The target is a barstar (barnase inhibitor) domain-containing protein from Cyanobacteriota: MNQHVAFMTSQPSPVVAANRQPTVEKVIEALSGQGIQVFYLDGREIYNKETFLTKAATAMNFPSYFGGNWDAFEECITDLTWYPAEKYVVIYERPDILAQADPTAWQTALDILRAAEEYWQAKNIPLNVFLLN

The starting antibody Fv, with VH and VL each numbered sequentially: VH: EVQLVQSGAEVKKPGASVKVSCKASGYTFTKYKMHWVRQAPGQGLEWIGYIYPPLGRTTYARKFQGRVTMTADTSTSTVYMELSSLRSEDTAVYYCAREARGGSGYFHYWGQGTLVTVSS VL: DVQVTQSPSSLSASVGDRVTITCRSSQSLLNSIGKNTLSWYLHKPGKAPQLLIYEASKRASGVPDRFSGSGSGTDFTLTISSLQPEDFATYYCQQYLDSPITFGQGTKVEIK

Folding the sequences together gives this model.
Amino acid sequence: MNQHVAFMTSQPSPVVAANRQPTVEKVIEALSGQGIQVFYLDGREIYNKETFLTKAATAMNFPSYFGGNWDAFEECITDLTWYPAEKYVVIYERPDILAQADPTAWQTALDILRAAEEYWQAKNIPLNVFLLN
Amino acid sequence: EVQLVQSGAEVKKPGASVKVSCKASGYTFTKYKMHWVRQAPGQGLEWIGYIYPPLGRTTYARKFQGRVTMTADTSTSTVYMELSSLRSEDTAVYYCAREARGGSGYFHYWGQGTLVTVSS
Amino acid sequence: DVQVTQSPSSLSASVGDRVTITCRSSQSLLNSIGKNTLSWYLHKPGKAPQLLIYEASKRASGVPDRFSGSGSGTDFTLTISSLQPEDFATYYCQQYLDSPITFGQGTKVEIK
Repeated sequence: MNQHVAFMTSQPSPVVAANRQPTVEKVIEALSGQGIQVFYLDGREIYNKETFLTKAATAMNFPSYFGGNWDAFEECITDLTWYPAEKYVVIYERPDILAQADPTAWQTALDILRAAEEYWQAKNIPLNVFLLN
Repeated sequence: EVQLVQSGAEVKKPGASVKVSCKASGYTFTKYKMHWVRQAPGQGLEWIGYIYPPLGRTTYARKFQGRVTMTADTSTSTVYMELSSLRSEDTAVYYCAREARGGSGYFHYWGQGTLVTVSS
Repeated sequence: DVQVTQSPSSLSASVGDRVTITCRSSQSLLNSIGKNTLSWYLHKPGKAPQLLIYEASKRASGVPDRFSGSGSGTDFTLTISSLQPEDFATYYCQQYLDSPITFGQGTKVEIK
């Protein structure tokens, strides 16, 4: 089973500000402690193409030349030279919000994330995407 | 120095196919998309599509979908554009053009152009 | 698809004249990170297009100061402050907000 399509078992949804969920924070801390570069997408703030691209660019610290479109997202997530690592993890909480609000953007984001997983796997630098509800 | 060197002019009959090459040098080939743009006589610039070499991902303008195929050979840093079922309207100069980094789809670097003539 | 339309389709001007060309987009070209995704090219017969302006207002390397771009959203202008004999060419605007990439129909500038 490919890990990028599975939800983390027993993981509650993370919280922002007043109601943070410590389980996701603990997972992020544990992964970072293993030398894994972790990127977190809070899907409660992501409801269309623009918010996805903006939040992804911030979370992954895309360079100033980021073009602000899907093609640019694909290029940057298959580059990551500004964040070298031996393993990457993307934790995307509440992707259902984008999936419902903007299904076309959701499908495009998912296709690019899956293509990025395949690209990095071929380079022996795994990038795994975890979708959490 | 970035260079894009294209294959030479082609003369084809209607119904045939043409394959134009674009050899890149002076940059990291797998970091940038390569686009193809053409100009028919008396016409403006027309975007055909692009290929992203590390993934082999292509996007084509709707007008060319089904007739164009772009491929990349990372070992030779070469992109190919093949256009099939040629018509007289496909007579044009075909350019490869390298996209700016980060998916910013403007083109500072262009190949020298390849004239494709389709005549009965 | 995003369409861009240039005006005028052609013009005649004398050396030293100020020339303006407009480009109008069917939708805003301001992307999610605040950049105007509009470029301008100069194109002469027998030569590859030459990038003049990107991000609506930034001059490409090696482009003379007489070329400037302005505008935001849907309305953009290329200005040549003092036309030179080598500026006889066709000029194109191009949007790169998303694929498919589209060019304006061109503006032919003839020196008289």

All structures and binding effects described here are predicted by computation, and none is measured.

The first step changes VH Tyr52 to Leu and VH Gly102 to Ala. The tyrosine rests against target Glu74 and Glu75 and hydrogen-bonds to Thr78; the glycine backbone bonds to target Gly67 and Glu75. The predicted grip loosens greatly, and no reliable binding mode emerges. Losing the ring or crowding the glycine's position could be responsible.

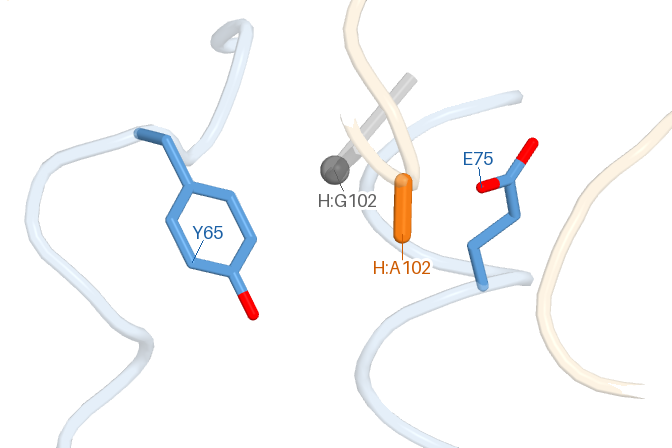
VH Gly102 to Ala beside target Tyr65 and Glu75, with the old residue gray, the new orange and the target blue. Only one of the repeated predictions is pictured each time, with dashes for its possible hydrogen bonds; some don't hold up in repeat predictions, and the text doesn't count them.

Next come VH Leu55 to Trp and VL Asn31 to Pro. The leucine touches target Glu74 and Tyr119, and the asparagine bonds to the target's Gly67 backbone. Modelled association is disfavored relative to the incumbent, still the starting design. Tryptophan adds contact with target Thr78 and Ala115, but proline cannot donate the hydrogen bond, and its loop neighbors lose contacts, which may outweigh the gain.

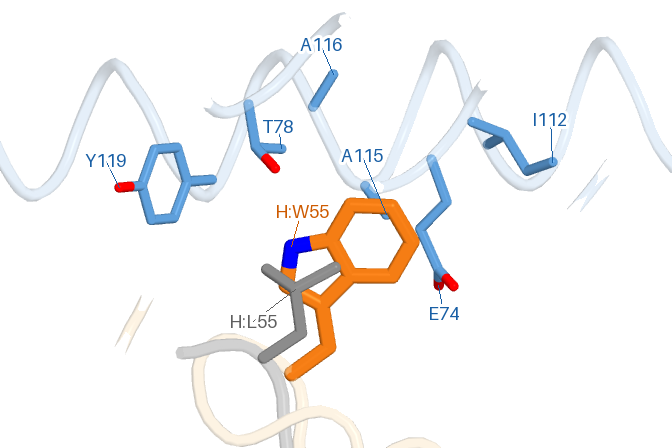
VH Leu55 to Trp among target Glu74, Thr78, Ala115 and Tyr119.

VL Leu97 to His and VL Asp98 to Gln replace, respectively, a residue grazing target Asn69 and one salt-bridged to target Lys49. The computed advantage goes to the incumbent. Neither newcomer holds a steady contact, and VL Ser99 loses its bond to target Asp71, suggesting a less well anchored loop.

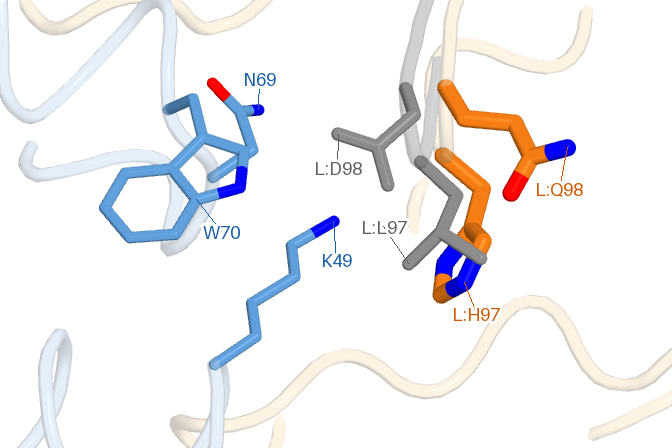
VL Leu97 to His and Asp98 to Gln near target Lys49, Asn69 and Trp70.

VH Arg101 to Lys alters a side chain that lies against target Tyr65, hydrogen-bonds to it and pairs with Asp79. Per the model, affinity is probably unchanged, and the incumbent stays. Lysine keeps only the packing, so the two polar links appear to contribute little net binding.

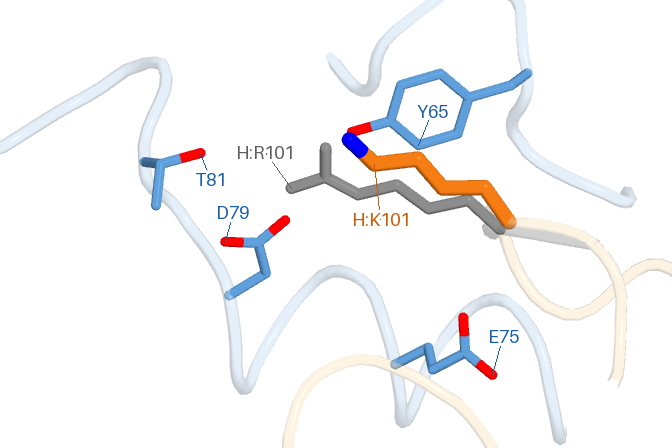
VH Arg101 to Lys with target Tyr65, Glu75 and Asp79.

VL Lys35 to Asn shortens a residue bonded to the backbone of target Ser64. The substitution seems neutral in the prediction and is not kept. Asparagine only brushes that serine. Hydrogen bonds are both lost and gained elsewhere, perhaps in balance.

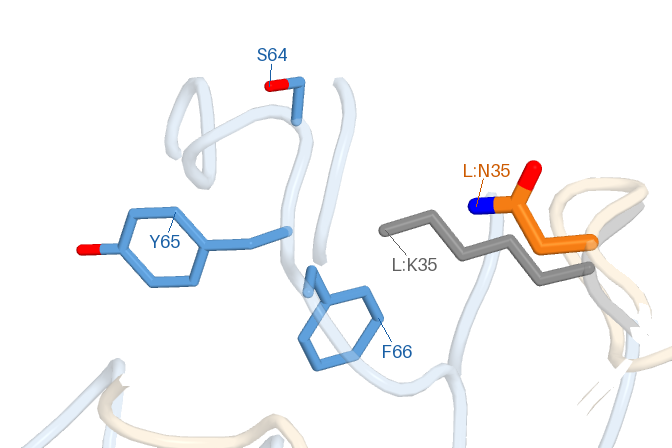
VL Lys35 to Asn beside target Ser64, Tyr65 and Phe66.

The next step pairs VH Arg101 to Phe with VL Ser32 to Leu. The arginine engages target Tyr65 and Asp79; the serine touches target Glu50 and bonds through its backbone to Thr54. The computed hold weakens. Leucine meets target Glu50, Leu53 and Gly68, but phenylalanine finds no stable partner, and VH Gly102 and Ser104 lose hydrogen bonds. Disturbance of this VH loop is the likelier cause.

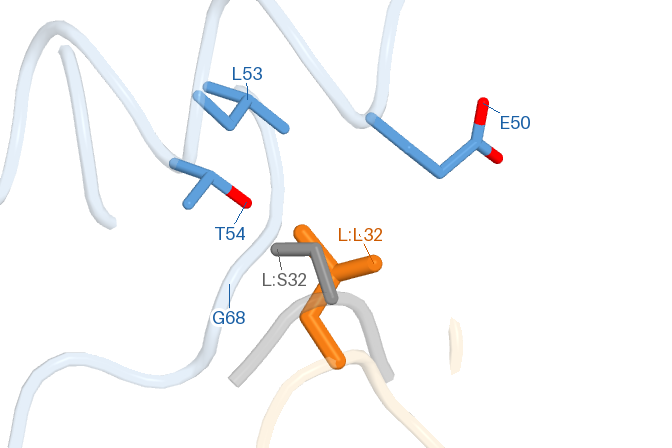
VL Ser32 to Leu among target Glu50, Leu53, Thr54 and Gly68.

VH Leu55 to Lys and VH Arg101 to Pro alter the contacts with target Glu74 and Tyr119, and with Tyr65 and Asp79, respectively. Predicted association is strongly disfavored relative to the incumbent. The complex is too uncertain to interpret, although a charge in a packing position and a constrained loop backbone are both plausible liabilities.

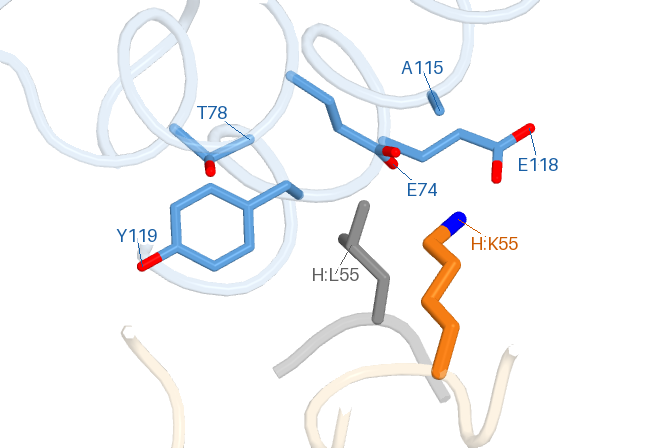
VH Leu55 to Lys near target Glu74, Glu118 and Tyr119.

VH Lys31 to Arg accompanies VL Lys35 to Gly. The first lysine forms a salt bridge with target Asp79, and the second bonds to target Ser64. The modelled advantage goes to the variant, which becomes the incumbent. Arginine preserves the bridge, while glycine makes no lasting contact. Elsewhere, VH Lys33 gains a bridge to target Glu74, VH Leu55 reaches target Thr78, and VL Ser32 reaches target Leu53. The benefit may lie in this resettling, which cannot be assigned to either substitution alone.

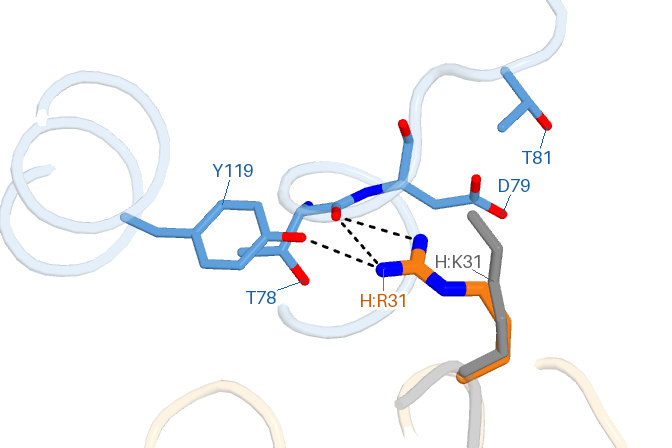
VH Lys31 to Arg near target Thr78, Asp79 and Thr81.

VL Ser32 to Arg replaces a residue now nestled against target Glu50, Leu53 and Gly68 and bonded to the Gly68 backbone. According to the model, affinity probably falls sharply. No dependable arrangement is found; despite the nearby glutamate, this partly nonpolar site may not accommodate a long, charged side chain.

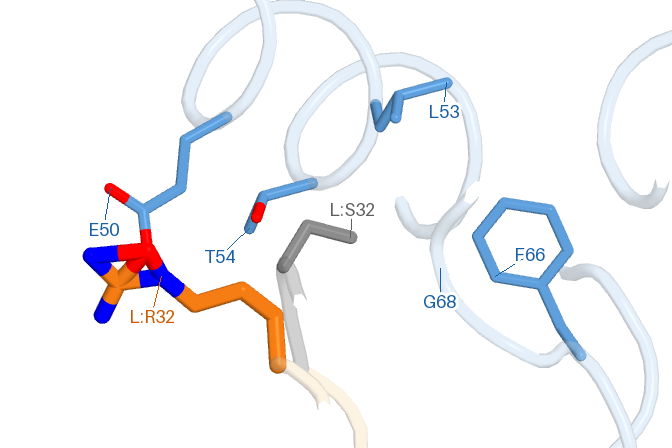
VL Ser32 to Arg with target Glu50, Leu53 and Gly68.

VH Gly102 to Val and VL Asp98 to Gln affect a backbone bond to target Gly67 and the bridge to target Lys49, respectively. The pair seems to hurt predicted binding. Glutamine gives up the bridge, while valine presses against target Glu75 and Asp79. VH Lys33 loses its own bridge to that glutamate, possibly because valine intrudes.

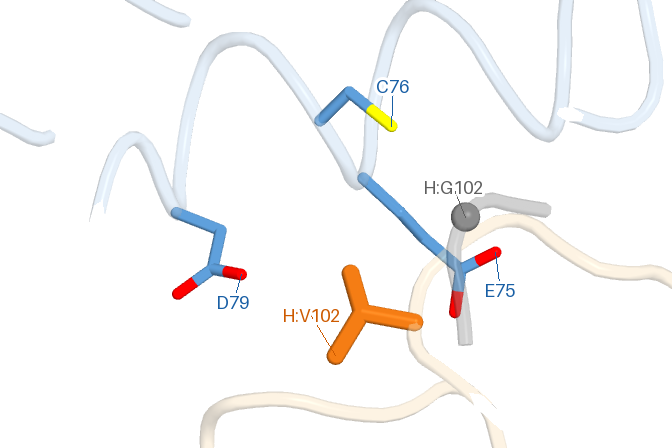
VH Gly102 to Val near target Glu75, Cys76 and Asp79, with the old binder superposed on the new pose.

VL Asn31 to Tyr and VL Asp98 to Ile follow. The asparagine bonds to target Gly67 and touches Gly68; the aspartate pairs with target Lys49. The expected grip is much weaker, and the binder has no well-defined placement. Exchanging two small polar partners for bulkier groups may be the cause.

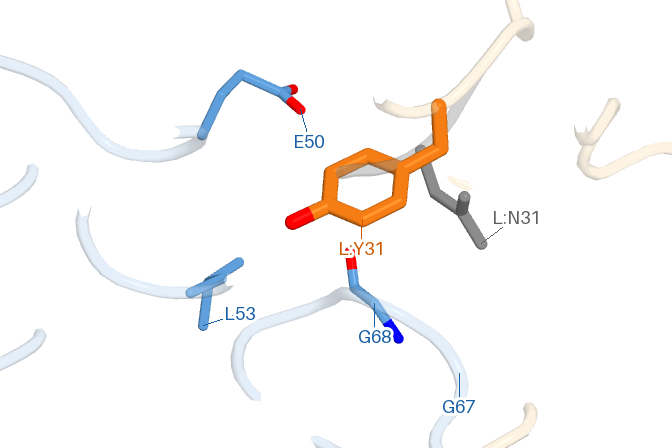
VL Asn31 to Tyr near target Gly67 and Gly68, with the variant superposed on the earlier design's pose.

VH Lys33 to Arg modifies a residue that touches target Asp71, bonds to its backbone and bridges Glu74 and Glu75. Computed association is favored over the incumbent, and the substitution is carried forward. Arginine retains these interactions, adds a salt bridge to target Asp71 and lies against Glu75. Its broad guanidinium group probably serves three carboxylates better than a single ammonium group can.

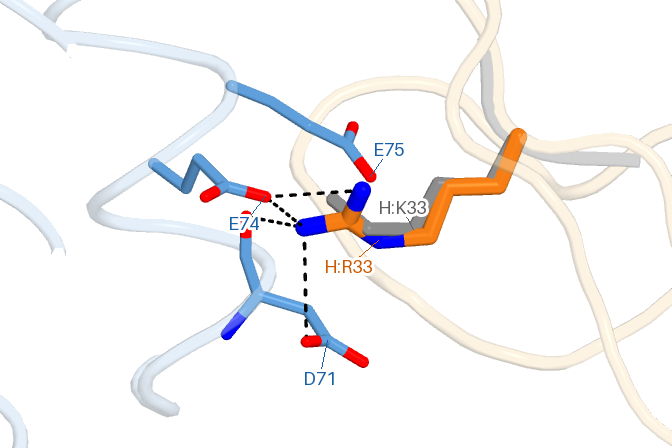
VH Lys33 to Arg with target Asp71, Glu74 and Glu75.

VH Arg101 to His and VL Leu97 to Ser change the partner of target Tyr65 and Asp79 and a marginal neighbor of target Asn69. The prediction gives the incumbent a large advantage. Histidine keeps only the tyrosine packing, serine skims target Lys49 and Asn69, and VH Gly102 loses its bond to target Gly67. Similar losses are tolerated in earlier steps, so the contacts do not explain the size of the drop.

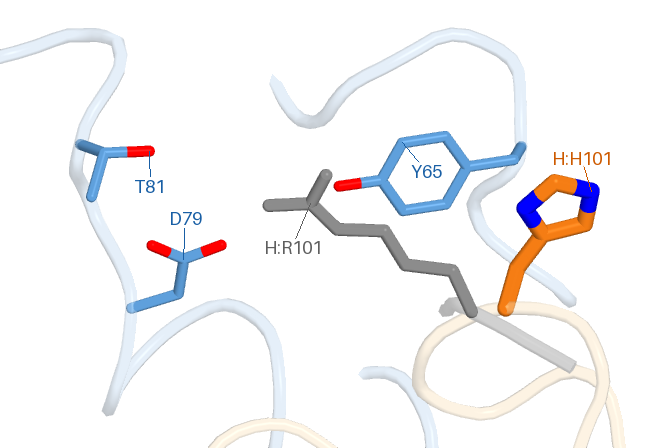
VH Arg101 to His beside target Tyr65, Asp79 and Thr81.

In VH Arg31 to Asn and VH Tyr52 to Asn, the outgoing arginine bridges target Asp79, and the tyrosine spans target Glu74, Glu75 and Thr78. By the model, affinity is probably far lower. VH Asn31 scarcely reaches the target, and VH Asn52 offers only a hydrogen bond to target Glu74. The short amides apparently supply neither the charge nor the surface they replace.

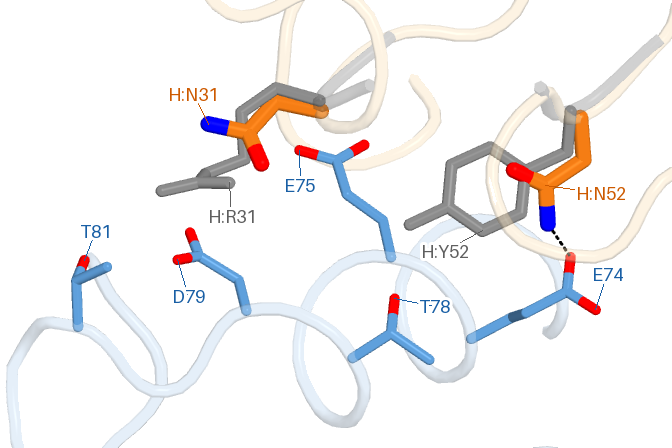
VH Arg31 to Asn and Tyr52 to Asn along target Glu74, Glu75, Thr78 and Asp79.

VH Ser104 to Arg comes with VL Ser32 to Phe. The VH serine now only grazes target Tyr65 and Gly67; the VL serine touches target Glu50, Leu53 and Gly68, bonding to the last. The pair seems to help modelled binding and is kept. Arginine lies against target Tyr65, and phenylalanine covers its predecessor's three neighbors without the hydrogen bond. Broader packing at either site may outweigh both that loss and the loss of the bridge from VL Asp98 to target Lys49.

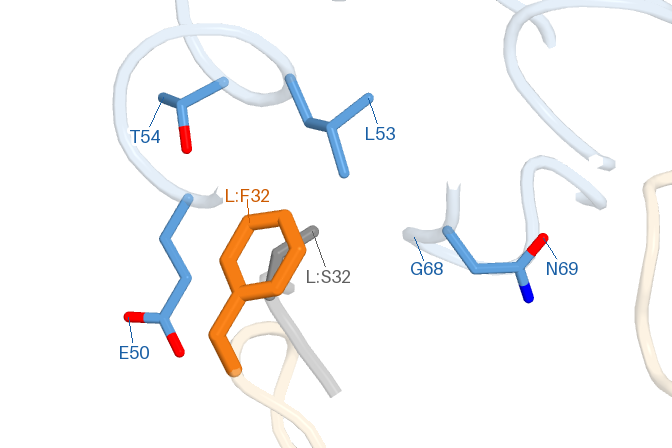
VL Ser32 to Phe among target Glu50, Leu53 and Gly68.

The best design overall carries VH Lys31 to Arg, Lys33 to Arg and Ser104 to Arg, with VL Ser32 to Phe and Lys35 to Gly. It has a confidently modelled interface and is predicted to bind far better than the start: VH: EVQLVQSGAEVKKPGASVKVSCKASGYTFTRYRMHWVRQAPGQGLEWIGYIYPPLGRTTYARKFQGRVTMTADTSTSTVYMELSSLRSEDTAVYYCAREARGGRGYFHYWGQGTLVTVSS VL: DVQVTQSPSSLSASVGDRVTITCRSSQSLLNFIGGNTLSWYLHKPGKAPQLLIYEASKRASGVPDRFSGSGSGTDFTLTISSLQPEDFATYYCQQYLDSPITFGQGTKVEIK

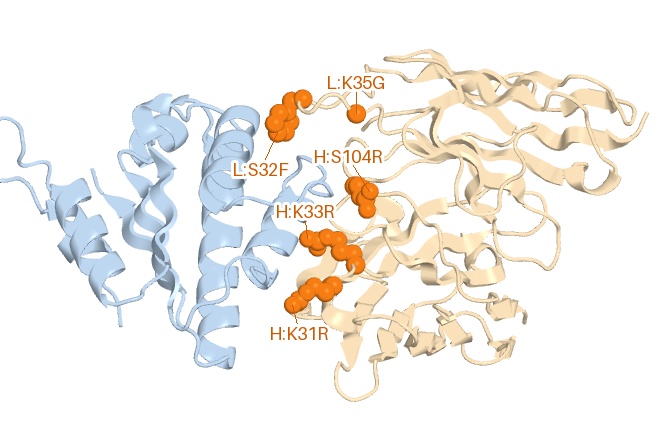
The final complex, with the target pale blue, the binder pale orange and the substituted side chains as orange spheres.

The predictions favor positive side chains facing the target's acidic helix from Asp71 to Asp79, supplied by arginines at VH 31, 33 and 57. Only VH Arg33 has a gain isolated by a single substitution. VH Tyr50 and Tyr52 add packing and hydrogen bonds along this helix, while nonpolar VH Pro54 and Leu55 cover target Tyr119. Beside target Tyr65, the favored residues are long and basic: Arg or Lys at VH 101, and possibly Arg at VH 104. VH Gly102 and Gly103 let the backbone bond closely to the target, and VL 32 accepts an aromatic ring near target Leu53.

The clearest thing to avoid is Arg at VL 32. On the weaker evidence of paired substitutions, the predictions also disfavor a side chain at VH 102, a smaller residue at VH 52, Phe, His or Pro at VH 101, and the tested replacements of VH Leu55 and of VL Asn31, Leu97 and Asp98.